User: An asparagine on a helix sits amid the site that this antibody Fv faces on a DUF7344 domain-containing protein from Haloprofundus. How does the starting design meet it?

Target: MSSVRTPLDAENEPTLTELFDALADERRRRILDAVERADPRLPVALLANALAPDDADEDDVRTLRVSLVHSHLPRLDDAGLLSYDRDDRVVSSTPTTTRALSVVDAGREVPR

Starting design: VH: QVQLVQSGAEVKKPGSSVKVSCKASGGLNRRYGINWVRQAPGQGLEWMGGIVAGLDYENYAQKFQGRVTITADKSTSTAYMELSSLRSEDTAVYYCARHKIRKFRRKREFDVWGQGTTVTVSS VL: QSVLTQPPSASGTPGQRVTISCSGSSSNIGIYSVNWYQQLPGTAPKLLIYDNNKRPSGVPDRFSGSKSGTSASLAISGLQSEDEADYYCAAWDSSSMTLVFGGGIKLTVL

The two are predicted to dock like this:
């Protein structure tokens, strides 16, 4: 069943399936939360640094950066949940970032 | 209490390179960026680029891309700026400056500055 | 010359309030925090104001900063002779991916 609203003002808006796929992974939810709070065009190196635990060593931060670049950020960008510029290696929130986080927050308020 | 101590003045010929050092008494780590800012005689401040030693993260002003290399050696707590293909207009005082990395912010408040290194380019 | 525009000079007499302007664009001051630096003759710059309007420890409260739209201002109340210096605004610029400074303003205390 294709229940698509006309996306004239919502280009890059994720489908419900895409939103659920993106929101299933707690790591991607943490990334969205960080990006929503960030200034525009945050370097991926700094995002990795901010997401890393306080006691993480530099190798841990580098490993996180690799996973952001090769897995998480492309998937979130493809879903329209953030904007990832691969050439400049920066990330920004989009208008849908807040909506996706609201879905996450609603799910967290429902006890198991 | 943190200090940035820079190498001494340099006199260079056009076409050569200069490498200025900046030793951080508090060390180099992923919580601080080291930046290079220059000031030609009678002119304003000009950011050249910076490094975060613990992140393999360097960023260069486009004007200097290809001529400037910024590096860091954590074992000696020293950052370096090398400028190649020197011209007379590269005559300036070169400063290093530190900023604290803010978790989600692109903030560049330079709270500690080196004393400056005069580089004179003349034939 | 500079991406951020400052008048080249300003003057005041002791006790006066002076305001120093800095004009930018939507790619810099419109998005990012503004810092101000004071440079006394023959010395390195010193951080005077950060995050638009905050003072580091040791900077008197007669120095204040503000930002509106794509412009920023530094105000100095109770002007003193030791305030004679060059003043620079600075902000990150997303279009060039660089930190940009104003051209600097020479403040003279008469």
């Amino acid at each position: 069943m294709s229940s698509v609203r006309t996306p004239l003002d919502a280009e890059n808006e994720p489908t419900l399936t895409e939103l659920f796929d993106a929101l299933a992974d707690e790591r991607r939810r943490r990334i969205l939360d960080a990006v929503e709070r960030a200034d525009p065009r945050l370097p991926v190196a700094l995002l990795a640094n901010a997401l890393a635990p306080d006691d993480a060593d530099e190798d841990d931060v580098r490993t996180l950066r690799v996973s952001l670049v090769h897995s998480h950020l492309p998937r979130l960008d493809d879903a329209g949940l953030l904007s990832y510029d691969r050439d400049d290696r920066v990330v920004s929130s989009t208008p849908t970032t807040t909506r996706a986080l609201s879905v996450v927050d609603a799910g967290r308020e429902v006890p198991r | 209490q943190v200090q940035l101590v820079q190498s001494g003045a340099e006199v260079k010929k056009p076409g050569s390179s200069v490498k200025v050092s900046c030793k951080a008494s508090g060390g180099l780590n992923r919580r601080y960026g080291i930046n290079w800012v220059r000031q030609a005689p009678g002119q304003g401040l000009e950011w050249m680029g910076g490094i975060v030693a613990g992140l393999d993260y360097e960023n260069y002003a486009q004007k200097f891309q290809g001529r400037v290399t910024i590096t860091a050696d954590k074992s000696t707590s020293t950052a370096y700026m090398e400028l190649s293909s020197l011209r007379s207009e590269d005559t300036a005082v070169y400063y290093c400056a530190r900023h604290k990395i803010r978790k989600f912010r692109r903030k560049r408040e330079f709270d500690v500055w080196g004393q400056g290194t005069t580089v004179t380019v003349s034939s | 010359q500079s991406v951020l525009t400052q008048p080249p000079s300003a003057s005041g007499t002791p006790g006066q309030r002076v305001t120093i302007s800095c004009s930018g664009s939507s790619s810099n001051i419109g998005i990012y925090s503004v810092n101000w630096y004071q440079q006394l003759p023959g010395t390195a710059p010193k951080l005077l104001i950060y995050d638009n309007n905050k003072r580091p420890s040791g900077v008197p409260d007669r120095f204040s900063g503000s930002k509106s739209g794509t412009s920023a201002s530094l105000a100095i109340s109770g002007l003193q002779s030791e305030d004679e210096a060059d003043y620079y605004c600075a902000a990150w610029d997303s279009s060039s991916m660089t930190l940009v400074f104003g051209g600097g303003i020479k403040l003279t205390v008469l």

Model: The structures here are computed, and each effect on binding is likewise a judgment from a predicted interface, with nothing measured. Numbering runs sequentially along each chain, without an antibody scheme.

That asparagine is target N49. VH R30 hydrogen-bonds to it and to the backbone of target P53, and rests against target V61. VH L55 also lies against N49, while its backbone bonds to target R65. Nearby, CDR-H3 and CDR-L1 meet the target loop carrying D39 and P40. This is the initial working design, against which candidates are compared until one replaces it.

User: What happens with VH R30->G in CDR-H1 and VH L55->V in CDR-H2?

Model: Predicted binding is weaker. Glycine removes the side chain that bonds to target N49 and P53, and valine has less reach than leucine. The candidate cannot be placed reliably, so its contacts are unknown, and either mutation could be responsible.

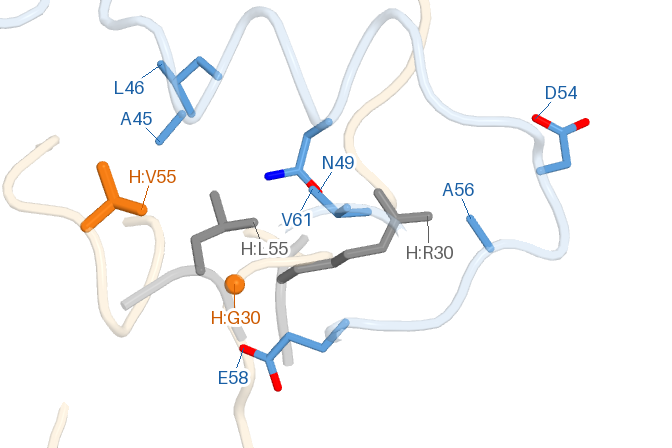
VH R30->G and L55->V near target N49 and V61, with old side chains gray, new ones orange and target residues blue. Here and below, any dashes link polar atoms that lie close in one sampled model; the text follows the consensus of the predictions, so the two can differ.

User: And VH Y57->M, in CDR-H2?

Model: The modelled interaction stays about as strong. Tyrosine lies against target P43 and A45; methionine keeps both and adds L46. This nonpolar patch apparently does not require a ring, but the working design keeps tyrosine.

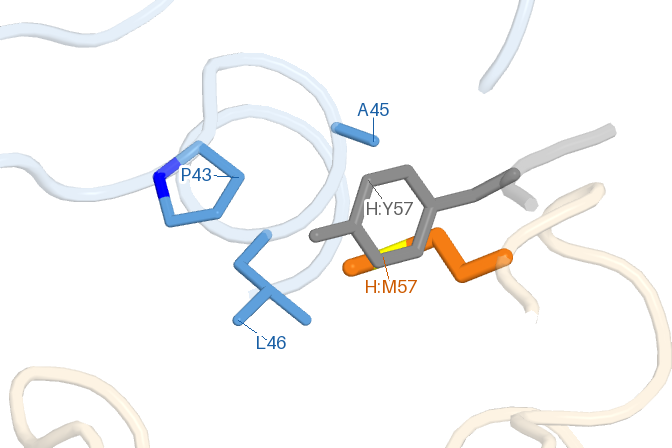
VH Y57->M beside target P43, A45 and L46.

User: What about VH L55->H with VL Y32->Q, in CDR-L1?

Model: Together they weaken predicted binding. Histidine puts a polar ring where leucine meets target N49. Glutamine replaces a tyrosine that leans on target D39 and bonds to the P40 backbone. No dependable arrangement emerges to show which change matters.

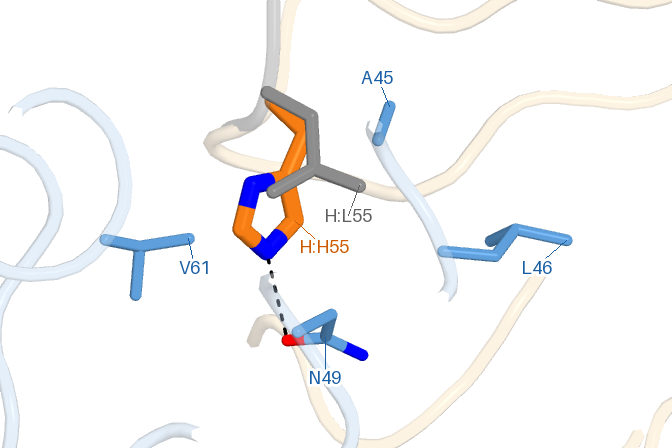
VH L55->H near target L46, N49 and V61.

User: How does VH D56->W in CDR-H2 fare with VH F104->Y in CDR-H3?

Model: Predicted binding is essentially unchanged, and neither is kept. The aspartate only grazes target R65, and tryptophan finds no lasting partner. Tyrosine, like phenylalanine, sits against target A34, R37, A38 and A50 and keeps the backbone bond to D39, so its hydroxyl seems to add little.

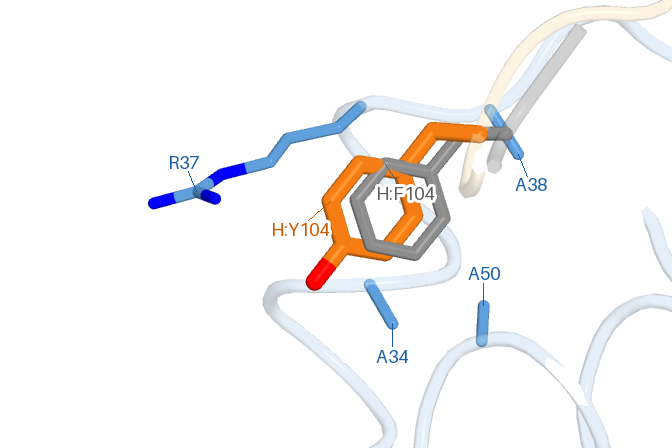
VH F104->Y among target A34, R37, A38 and A50.

User: Suppose VH L55->Y comes with VL I31->M, in CDR-L1?

Model: The modelled interaction gets weaker. Tyrosine may be too bulky for leucine's place beside target N49, or flexible methionine may replace isoleucine poorly against target P40. Both are guesses, since the candidate's position on the target is uncertain.

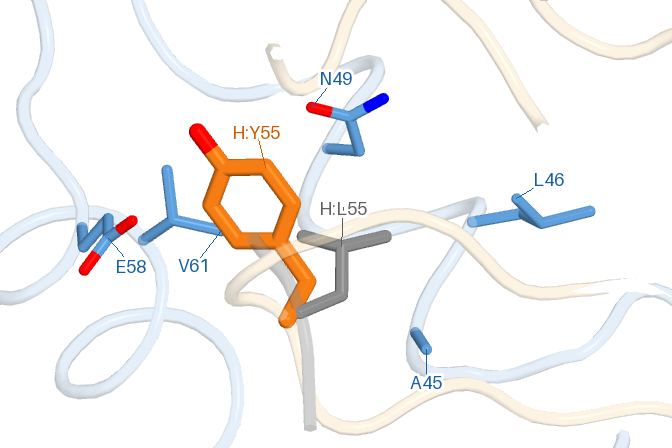
VH L55->Y near target L46, N49, E58 and V61.

User: What does VH R30->Y do alone?

Model: It makes predicted binding weaker. The new geometry is unresolved, but tyrosine cannot reproduce arginine's flexible reach and fan of hydrogen-bond donors. Losing those around target N49 and P53 is the likely cost.

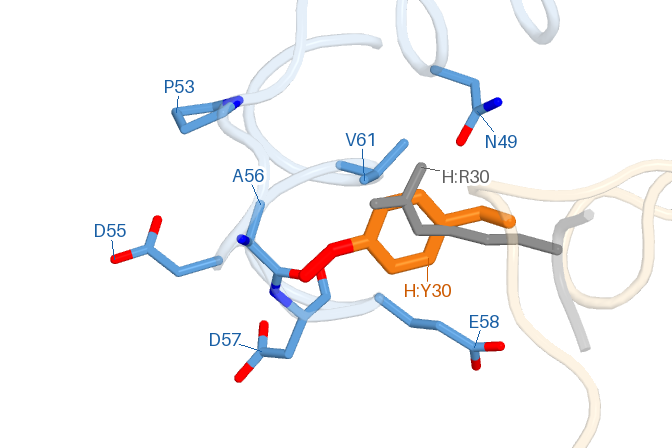
VH R30->Y near target N49, P53, A56 and V61.

User: And VH I101->F with VH F104->M, both in CDR-H3?

Model: Expected binding holds about level. Isoleucine only brushes target N49, whereas phenylalanine settles against L46. Methionine keeps target A34, R37 and A50 but loses A38 and the backbone bond to D39. Elsewhere, VH R31 gains a salt bridge to target D54. Gains and losses may cancel, and the working design stands.

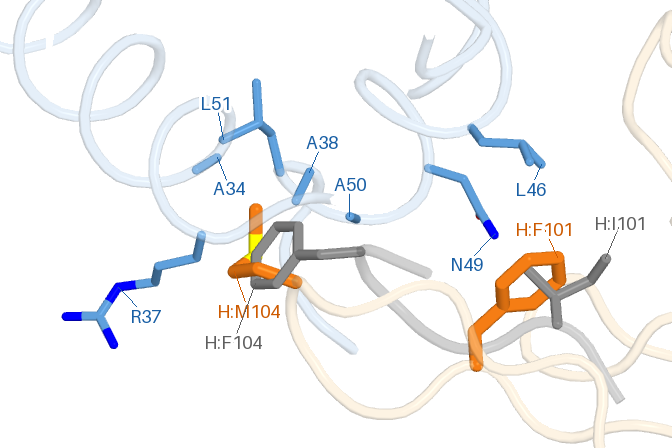
VH I101->F and F104->M with target A34, R37, L46 and A50.

User: What follows from VH G54->N, in CDR-H2?

Model: Binding is predicted to be weaker. Glycine scarcely reaches target E58, and the candidate has no trustworthy placement, so contacts do not explain this. The loop may need glycine's small size or backbone freedom.

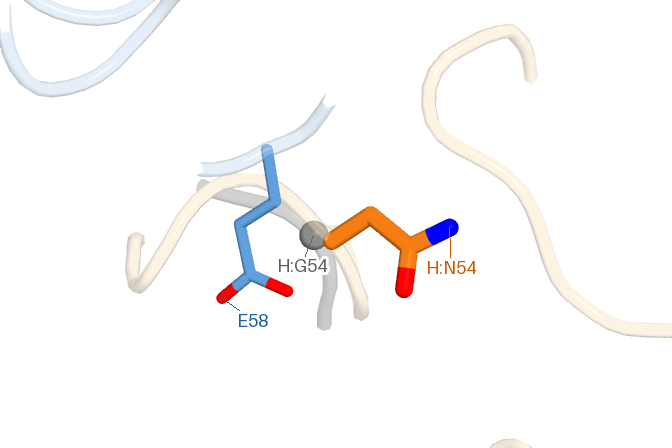
VH G54->N beside target E58.

User: How about VH Y57->R with VH F104->Y?

Model: This pair weakens the modelled interaction, and the new contacts cannot be read with confidence. Arginine brings a charge to the nonpolar patch at target P43 and A45. Since VH F104->Y is tolerated in another pairing, arginine is the likelier cause, though it is not tested alone.

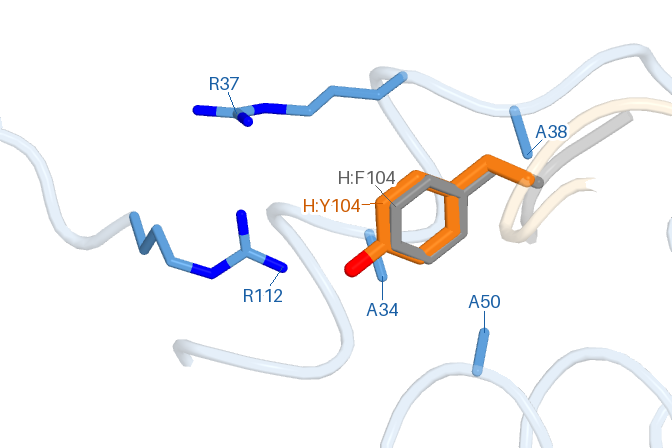
VH F104->Y near target A34, R37, A38 and A50.

User: What about VL Y32->L?

Model: Predicted binding is much stronger, and this becomes the working design. Leucine still rests on target D39 but gives up tyrosine's hydrogen bond to the P40 backbone. Meanwhile VL S94, in CDR-L3, gains a backbone hydrogen bond to target R41. A smaller nonpolar side chain may let VL settle better against this turn, outweighing the lost bond.

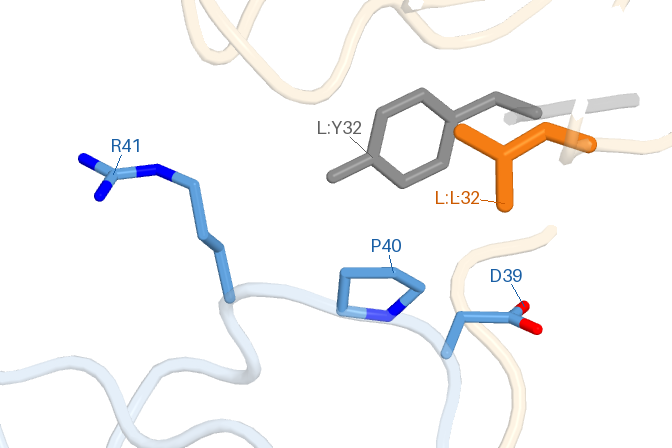
VL Y32->L beside target D39, P40 and R41.

User: From there, what does VH R106->N do in CDR-H3?

Model: The modelled interaction gets stronger, and the mutation is carried forward. Arginine lies along target D39, L42 and P43. Asparagine keeps the backbone bond to D39 and trades that packing for hydrogen bonds to the backbone of target P40 and R41. Its short amide seems well matched to this exposed main chain. Neighbouring VH R105 also comes to rest on target D39.

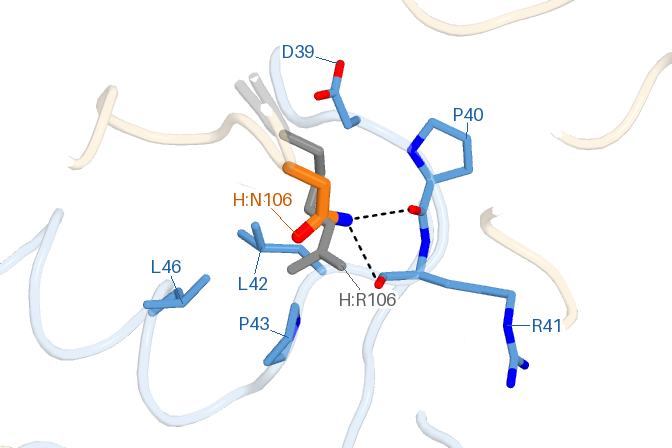
VH R106->N with target D39, P40, R41, L42 and P43.

User: And VH R30->Y in this background?

Model: Predicted binding is far weaker. Here arginine bonds to target N49 and to the backbone of N49, P53, D54 and A56. Tyrosine lies against N49 and E58 but retains only the A56 bond. New packing elsewhere, including VH I101 on target L46 and VL I31 on target P40, does not compensate. The backbone oxygens here appear to need arginine's donors, and arginine stays.

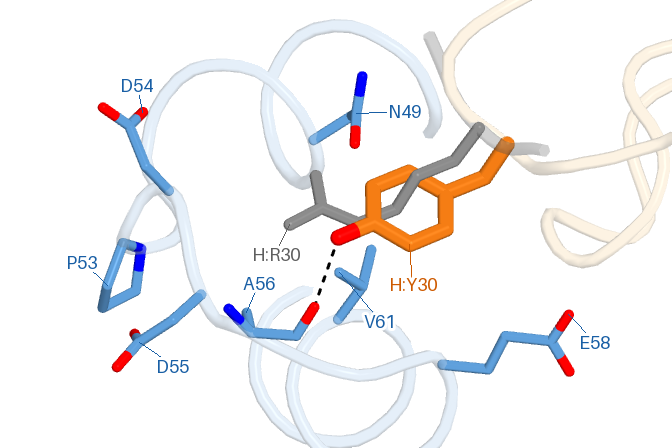
VH R30->Y near target N49, P53, D54, A56 and E58.

User: What happens with VH L55->I plus VH K107->D, in CDR-H3?

Model: Computed binding becomes stronger, and both join the working design. Isoleucine preserves leucine's contacts with target N49 and R65 and adds V61, a plausible nonpolar fit. Lysine hardly meets target D39, while aspartate puts a like charge near it, which is normally unfavorable.

The surroundings shift too. VH D56 gains a backbone bond to target R65, and VH N106 presses against target D39 and L42, while VH R105 loses its packing on target D39 and its bond to the R37 backbone. Neither mutation can be credited alone.

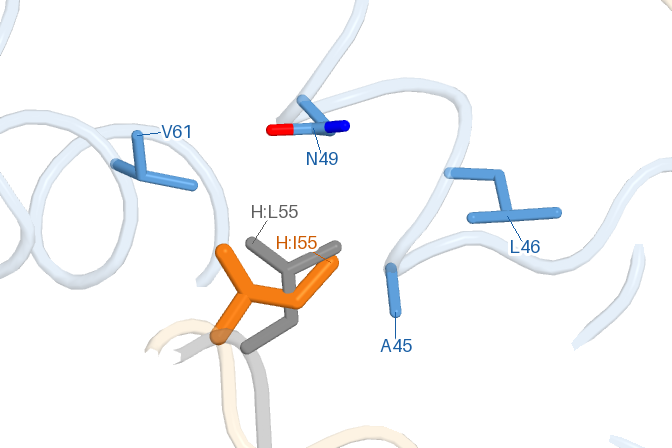
VH L55->I among target A45, L46, N49 and V61.

User: What does VH D107->Q do, then?

Model: It leaves predicted binding much the same, so aspartate remains. Glutamine removes the like charge and only skims target D39, while VH R105 returns to D39 and framework residue VH K74 leans on target E58. The repulsion apparently costs little, and the negative charge seems unnecessary too.

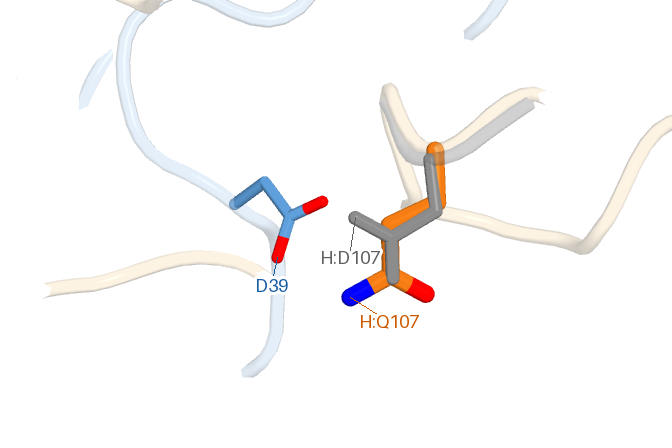
VH D107->Q beside target D39.

User: And the reversal, VH N106->R?

Model: The modelled interaction gets weaker, so asparagine is retained. Arginine keeps the contacts with target D39 and L42 and adds P43, but loses the bonds to the P40 and R41 backbone. The comparison agrees in both directions, suggesting that those bonds are worth more than extra packing.

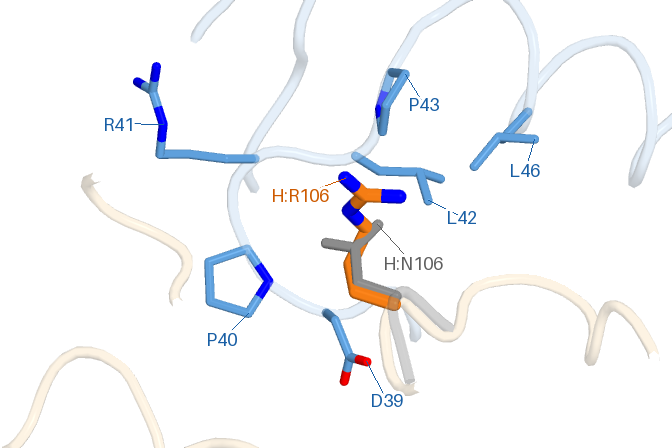
VH N106->R with target D39, P40, R41, L42 and P43.

User: How about VL S95->Y, in CDR-L3?

Model: No real change in binding is predicted, and serine stays. Both side chains make only glancing contact with target R41, so the larger ring seems to find nothing to use.

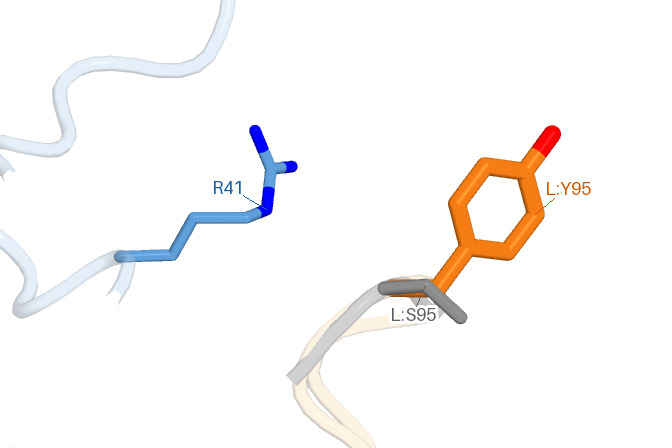
VL S95->Y beside target R41.

User: Which design comes out best overall?

Model: The one carrying VL Y32->L with VH L55->I, R106->N and K107->D. Its predicted binding is far stronger than the starting design's, and its interface is modelled with confidence.

Final design: VH: QVQLVQSGAEVKKPGSSVKVSCKASGGLNRRYGINWVRQAPGQGLEWMGGIVAGIDYENYAQKFQGRVTITADKSTSTAYMELSSLRSEDTAVYYCARHKIRKFRNDREFDVWGQGTTVTVSS VL: QSVLTQPPSASGTPGQRVTISCSGSSSNIGILSVNWYQQLPGTAPKLLIYDNNKRPSGVPDRFSGSKSGTSASLAISGLQSEDEADYYCAAWDSSSMTLVFGGGIKLTVL

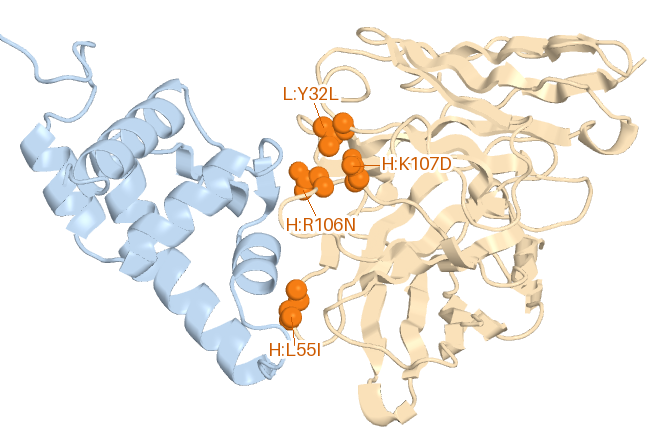
The whole final complex, with the target pale blue, the binder pale orange and side chains that differ from the start as orange spheres.

User: What does this target want from a binder?

Model: The predictions favor side chains that hydrogen-bond to its exposed backbone: arginine at VH 30 for target N49 and the loop from P53 to A56, and asparagine at VH 106 for target P40 and R41. Beside target D39, they strongly favor leucine over tyrosine at VL 32.

Nonpolar packing supports these contacts. Isoleucine at VH 55 meets target N49 and V61, though its benefit is seen only alongside VH K107->D. Tyrosine or methionine at VH 57 covers target P43 and A45, and a large, mostly nonpolar side chain at VH 104 sits against target A34, R37 and A50. The final model also has salt bridges from VH D56, K74, K103 and R105 to target R62, E58, D54 and D39 respectively, whose individual worth is unknown.

The predictions argue against giving up arginine at VH 30, putting asparagine in place of VH G54, or restoring arginine at VH 106. Less firmly, because those mutations come in pairs, they disfavor rings at VH 55 and a positive charge at VH 57.